Mutating a nanobody against a DUF192 protein

The surface this nanobody covers on its target, a DUF192 domain-containing protein from the Parcubacteria group, is a set of strands rich in hydrophobic side chains, bordered by loops that carry several acidic residues. The structures and binding outcomes described here are all predictions, with no affinity measurements behind them.

Target sequence: MKKILFLILLMSLTACTTADKNFVDINNKRIQVEVVDTAEAQYRGLSNRENLCQDCGMLFVFGDKQMRTFVMRDMKFSLDIIWIDEDKIIKIDKSLLPEGPDPINKYSSKEPVDYVLEVEAGFADKNNIKIGDEVNF

Starting nanobody: QVQLVESGGGLVQAGGSLRLSCAASGSNFILATMGWYRQAPGKQRELVATINGVRRTNYADSVKGRFTISRDNAKNTVYLQMNSLKPEDTAVYYCRHSYKVNGETLDYWGQGTQVTVSS

A model of the two together, with the target as the first chain:
Amino acid sequence: MKKILFLILLMSLTACTTADKNFVDINNKRIQVEVVDTAEAQYRGLSNRENLCQDCGMLFVFGDKQMRTFVMRDMKFSLDIIWIDEDKIIKIDKSLLPEGPDPINKYSSKEPVDYVLEVEAGFADKNNIKIGDEVNF
Amino acid sequence: QVQLVESGGGLVQAGGSLRLSCAASGSNFILATMGWYRQAPGKQRELVATINGVRRTNYADSVKGRFTISRDNAKNTVYLQMNSLKPEDTAVYYCRHSYKVNGETLDYWGQGTQVTVSS
């Protein structure tokens, strides 16, 4: 009886699964992404977060292609913004500085996009991510 | 590893409706291209509908206006609403999860659910 109870407890511990994860690959670099696809989550973005984990990002998913404008509202760290049309990087804004609740700097895709990837500042340079690179998903 | 379980098939009279569900487990559901394919006896498997991560859809001509694909990312589930069913819609319907990794497409398929449309 005690050995059977111990095995059941071990099976319960091994049954703890991590939440389903999403990732994208760019230049053979895997980026774990938090996906935001609602207006509320997209407005909040990474505001008030202390940091991103290593090789992590936030992927904004839009139902239509439009020119998009992003700001650094209530940020606590710097970002790179990677602008994506379908599966191609069309623009990269690097090392954007944090701003408070009333940001004055605006960053535009300049072209219609359907995805935006936010990563920690310096990530694009560190991983040799460039305009024209393919985003795999 | 991705696993797909279809449900919602059955017998229905012509002109009727069915809603198929495909519950997905594993990674990358939100960003994957999800799809429905069907195979009638003696025929090749054919595309019915797809929906990608930005909810952009594509339909086979034979089902346009009658079928609607949708996804519920909170439930990791893709749906096929089938209206105005015809006997020629009779087939096994398969869910597909398609995701690109380092330039290669990885495909996962469900076991299928039977749809039978009687006249």

Residues are numbered sequentially along each chain, not by an antibody scheme. In the starting model, CDR1 hydrogen-bonds to the backbone of target K21 and F23 and rests against V35, L59 and F137. CDR2 meets target F62 and Y115 and forms salt bridges with D37 and D114, while CDR3 reaches target F23, N28 and the C-terminal residues. Each candidate is made from, and compared with, the best design so far, called the parent.

The first candidate, V54A/N58K, is predicted to bind more tightly than the starting nanobody. In CDR2, V54 lies against target F62 and Y115, whereas the smaller alanine only grazes these and V61 and G63. Binder position 58 has no lasting target contact as either residue, and binder N28 and Y99 stop packing against target F23. The contacts do not explain the gain, though a smaller residue at 54 may let the loop settle more easily. This candidate becomes the parent.

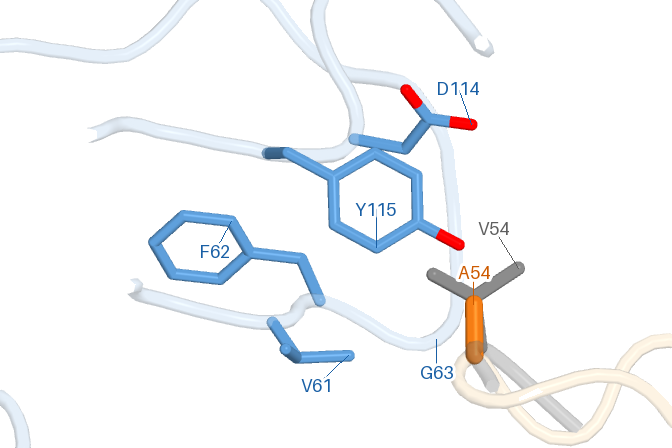
V54A beside target V61, F62 and Y115, with the old side chain in gray, the new one in orange and target residues in blue. Only one of the repeated predictions is pictured each time, with dashes for its possible hydrogen bonds; some don't hold up in repeat predictions, and the text doesn't count them.

S27F/Y99L is expected to reduce affinity sharply. In the parent, S27 of CDR1 brushes target K21, and Y99 of CDR3 hydrogen-bonds to the backbone of target F23 while leaning on F137. The candidate cannot be placed reliably on the target, so its contacts are unknown. Losing the tyrosine's ring and hydroxyl is one possible cause, and added bulk at 27 is another. Neither mutation is kept.

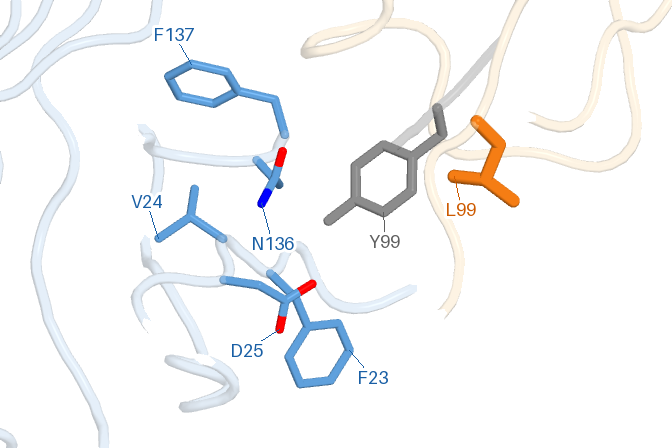
Y99L near target F23, N136 and F137.

With R56S/V101L, the nanobody is predicted to bind far more weakly, and the parent stands. R56 in CDR2 lies against target D114 and forms a salt bridge with it, while V101 in CDR3 only skims target D25 and R30. No dependable bound structure emerges. A short, neutral serine cannot replace the charge pair, which makes R56S the likelier culprit.

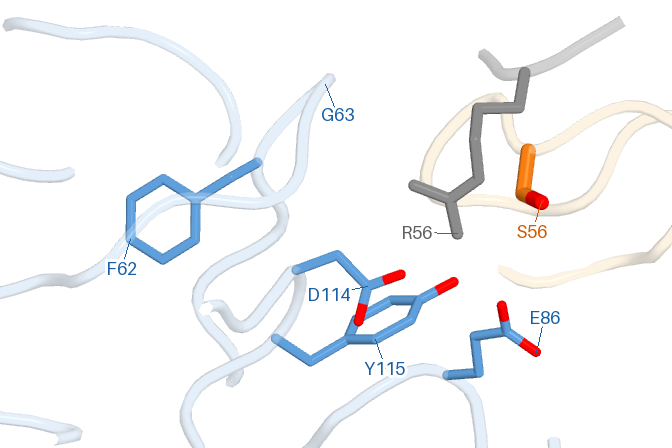
R56S with target F62, E86, D114 and Y115.

L31Y/A54V is computed to be strongly unfavorable and is dropped. L31 in CDR1 sits among target N22, V35, L59 and F137. The tyrosine instead lies on target F23, V24, D25 and R30, hydrogen-bonding to R30, and the nanobody shifts so that V54 occupies the leucine's former patch. New hydrogen bonds join CDR2 to target Y115 and F137, but binder N28 loses its bonds to target K21 and F23. The larger ring may not fit where leucine does.

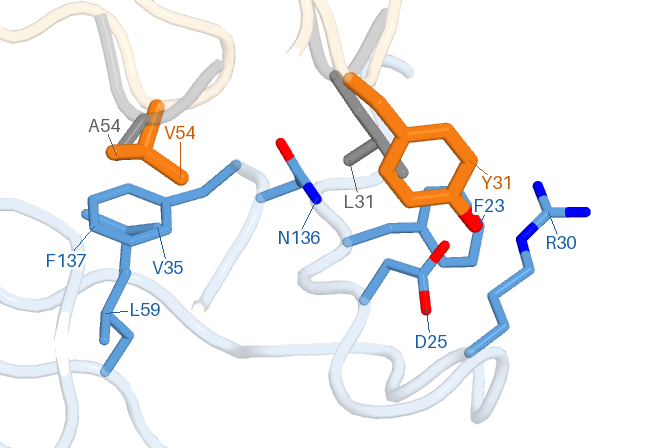
L31Y/A54V with target F23, R30, V35, L59 and F137, the parent overlaid on the candidate's pose.

N28R/N52K is predicted to bind worse, so the parent is unchanged. Binder N28 hydrogen-bonds to the backbone of target K21 and F23, and N52 in CDR2 lightly touches target Y115. The candidate docks differently: R28 rests on target V35 and pairs with D37, while K52 bonds to the backbone of target F137. The new salt bridge apparently does not make up for leaving the original arrangement.

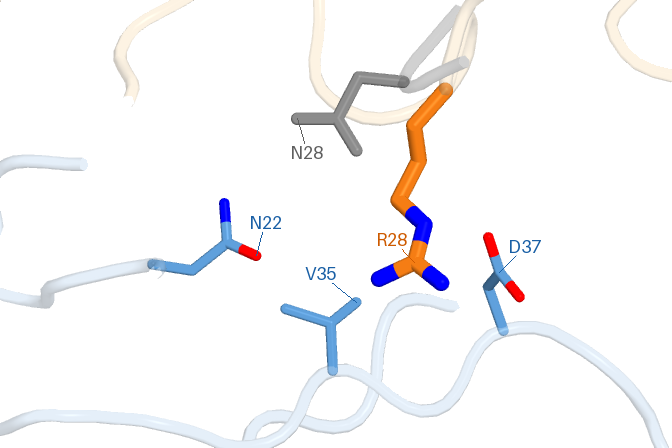
N28R with target N22, V35 and D37, the parent overlaid on the candidate's pose.

The pair L31F/R56F is predicted to destabilize the complex greatly and is discarded. One phenylalanine replaces the leucine on target V35, L59 and F137, and the other removes the charge facing target D114. With no trustworthy pose, the cause is uncertain. A rigid ring may suit the hydrophobic patch poorly, or the missing salt bridge may be enough.

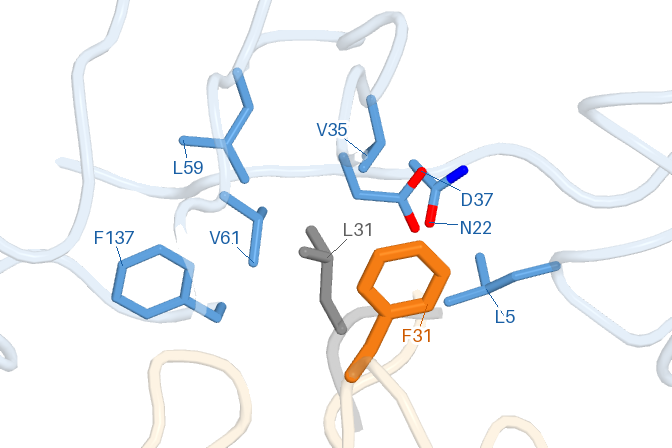
L31F among target N22, V35, L59 and F137.

For S27D/F29E, much weaker binding is predicted, and the parent stays. These CDR1 positions make only glancing contact in the parent, S27 with target K21 and F29 with target N22, and the candidate has no clear placement. Two new carboxylates could be repelled by nearby target D20, and removing the phenylalanine could disturb the loop's own fold.

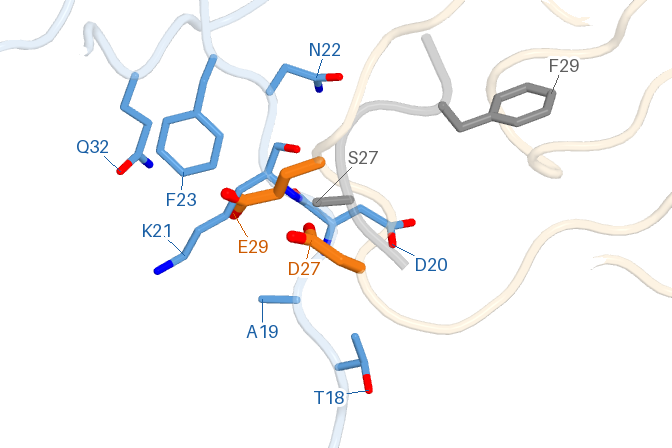
S27D/F29E laid onto the parent's pose, near target D20, K21 and N22.

I30A/A54L is expected to reduce affinity greatly and is not carried forward. I30 in CDR1 rests on target N22 and V35, and A54 sits lightly by target V61, F62, G63 and Y115. The new contacts cannot be modelled with confidence. Alanine offers less packing surface at 30 and leucine may crowd position 54, but this candidate cannot separate the two effects.

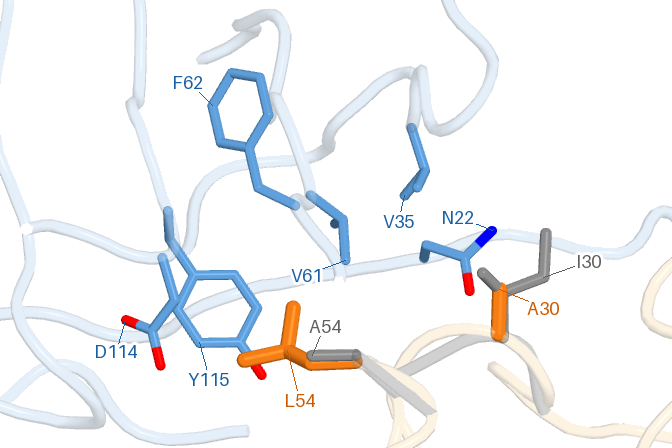
I30A/A54L laid onto the parent's pose, with target N22, V35, F62 and Y115.

N28Q/I30A is expected to enhance affinity. Q28 keeps the hydrogen bonds to the backbone of target K21 and F23, packs against F23, and bonds through its own backbone to target D20. A30 still touches target V35, and its backbone now bonds to D20 and N22. Binder F29 also gains a backbone bond to target D20, and S27 settles against K21. In exchange, binder N76 loses its bond to target D20, and Y99 lets go of F23 and F137.

A longer amide beside a smaller side chain seems to bring the CDR1 backbone closer to the target, though neither mutation can be credited alone. Because I30A is tolerated here, A54L becomes the stronger suspect in the preceding candidate. The new parent carries N28Q/I30A/V54A/N58K.

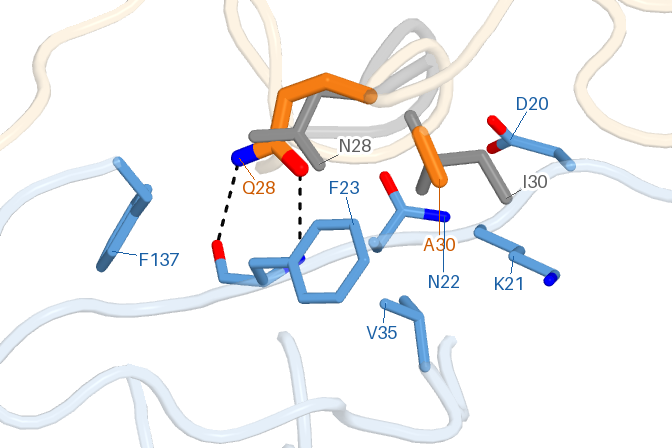
N28Q/I30A with target D20, K21, N22, F23 and V35.

R56G/N102S is predicted to bind far worse than this parent and is set aside. Glycine removes the side chain that pairs with target D114, and serine shortens the CDR3 residue resting on target N28. The candidate finds no convincing pose. As with R56S, loss of the salt bridge is a plausible cause.

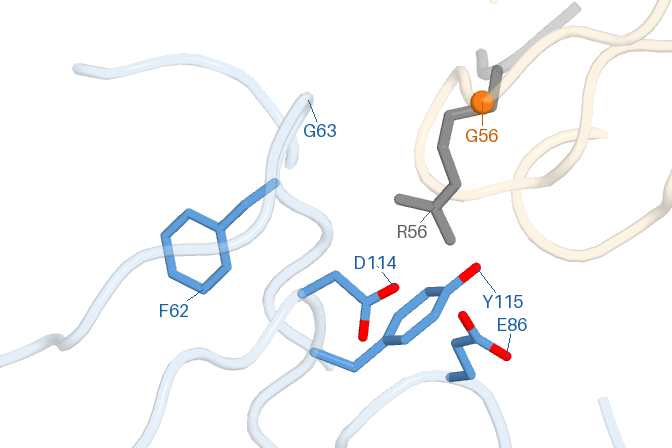
R56G near target F62, D114 and Y115.

Q28F/N102L is computed to be highly unfavorable, leaving the parent in place. Both mutations exchange an amide for a hydrophobic group, one beside target D20, K21 and F23 and the other against target N28. There is no reliable structure to inspect, but a phenyl ring may disrupt the close hydrogen bonding around binder position 28.

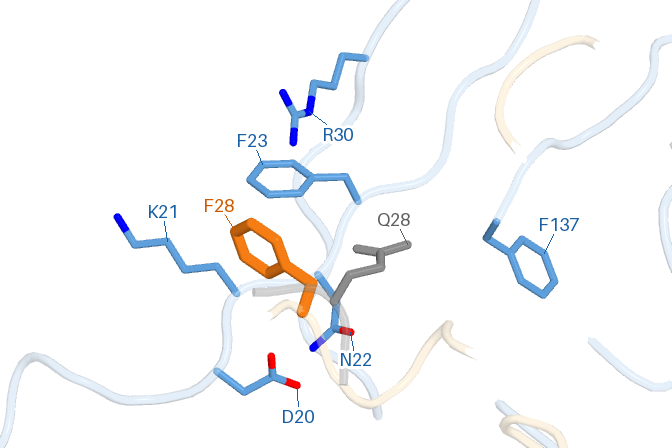
Q28F laid onto the parent's pose, beside target D20, K21 and F23.

A54V/R55K is predicted to bind much more weakly and is rejected. Valine adds packing on target V61 to the alanine's contact with Y115. Next to it, R55 forms a salt bridge with target D37, whereas K55 holds no steady contact despite having the same charge. Binder Q28 and F29 also lose their bonds to target D20, and N102 leaves target N28. Arginine's reach and forked tip may matter, or valine may nudge the other loops away.

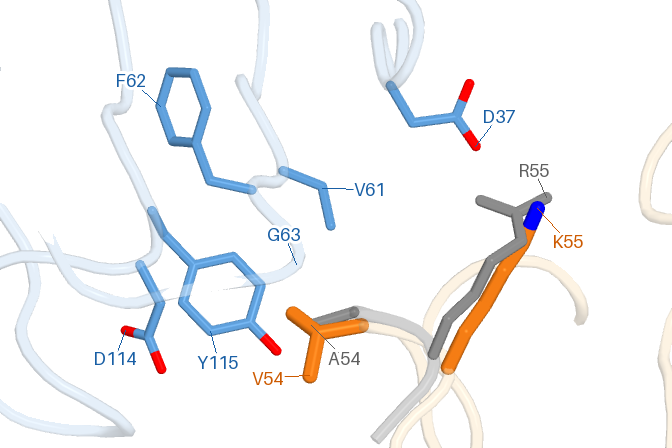
A54V/R55K with target D37, V61 and Y115.

Q28V/R56W is predicted to destabilize the complex severely, so the parent is retained. A branched, nonpolar valine replaces the glutamine along target K21 and F23, and tryptophan offers target D114 no positive charge. No credible binding mode is found, and either change could be responsible.

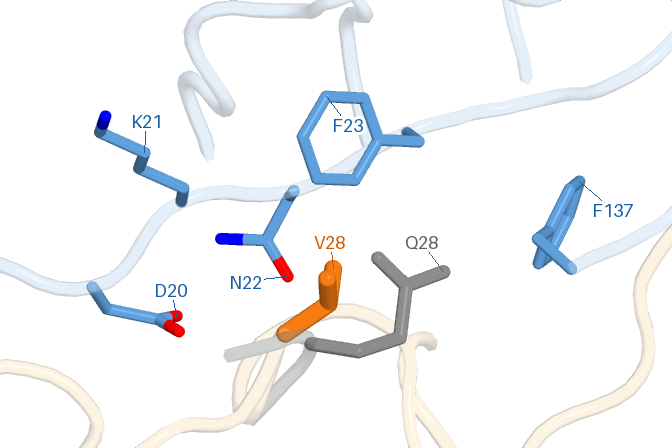
Q28V laid onto the parent's pose, near target K21, N22 and F23.

With A30G/E104V, affinity is expected to fall steeply, and neither mutation is adopted. A30 touches target V35 and bonds through its backbone to D20 and N22, while E104 in CDR3 has no persistent target contact. The candidate's placement is unresolved. Glycine gives up the methyl group and may loosen CDR1, although an indirect effect of E104V is also possible.

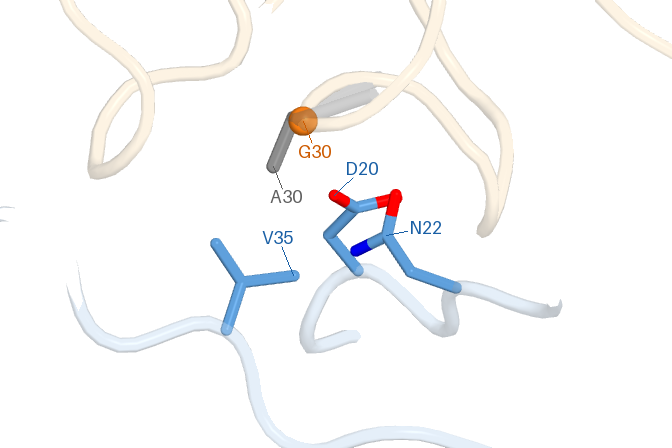
A30G laid onto the parent's pose, with target D20, N22 and V35.

F29M/N52G is computed to be unfavorable and is not kept. In the parent, the F29 backbone bonds to target D20 and N52 grazes target Y115. The candidate sits in a different orientation, with M29 making no stable contact and G52 just brushing target F137. Neither original side chain does much at the interface, so they may instead support the shapes of their loops.

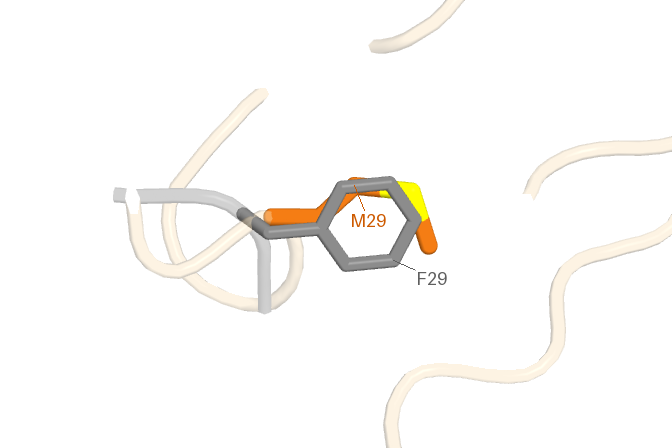
F29M with the parent overlaid on the candidate's pose and no target residue near enough to draw.

The best design overall carries N28Q/I30A/V54A/N58K. It is predicted to bind far more tightly than the starting nanobody, with moderate confidence in the modelled interface.

Final nanobody: QVQLVESGGGLVQAGGSLRLSCAASGSQFALATMGWYRQAPGKQRELVATINGARRTKYADSVKGRFTISRDNAKNTVYLQMNSLKPEDTAVYYCRHSYKVNGETLDYWGQGTQVTVSS

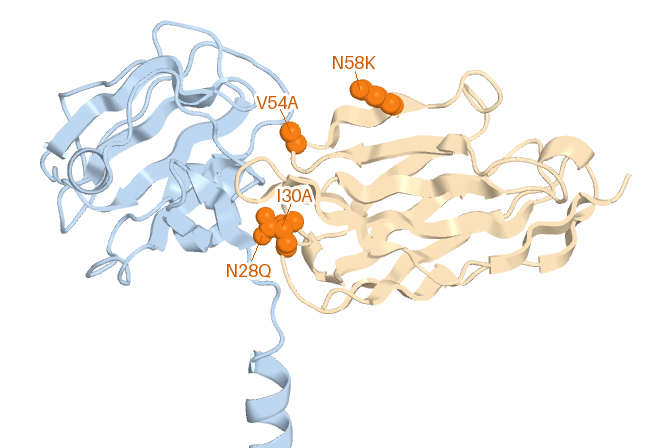
The whole final complex, with the target in pale blue, the binder in pale orange and the side chains that differ from the start as orange spheres.

The predictions favor a binder whose CDR1 backbone hydrogen-bonds closely along target D20 to F23, with glutamine at 28, alanine at 30 and leucine at 31 on the patch formed by target V35, L59 and F137. In CDR2 they favor a small residue at 54 against target Y115, and arginines at 55 and 56 for target D37 and D114. Framework N73 adds a bond to target D37, and CDR3 lends support at target N28 and N136.

They disfavor aromatic residues at binder position 31, larger side chains at 54, hydrophobic residues or arginine at 28, glycine at 30, acidic residues at 27 and 29, and replacing either CDR2 arginine. Since every candidate changes two residues, each preference is an inference from pairs. Together they point to compact packing on the target's hydrophobic strands, held by backbone hydrogen bonds and salt bridges to its aspartates.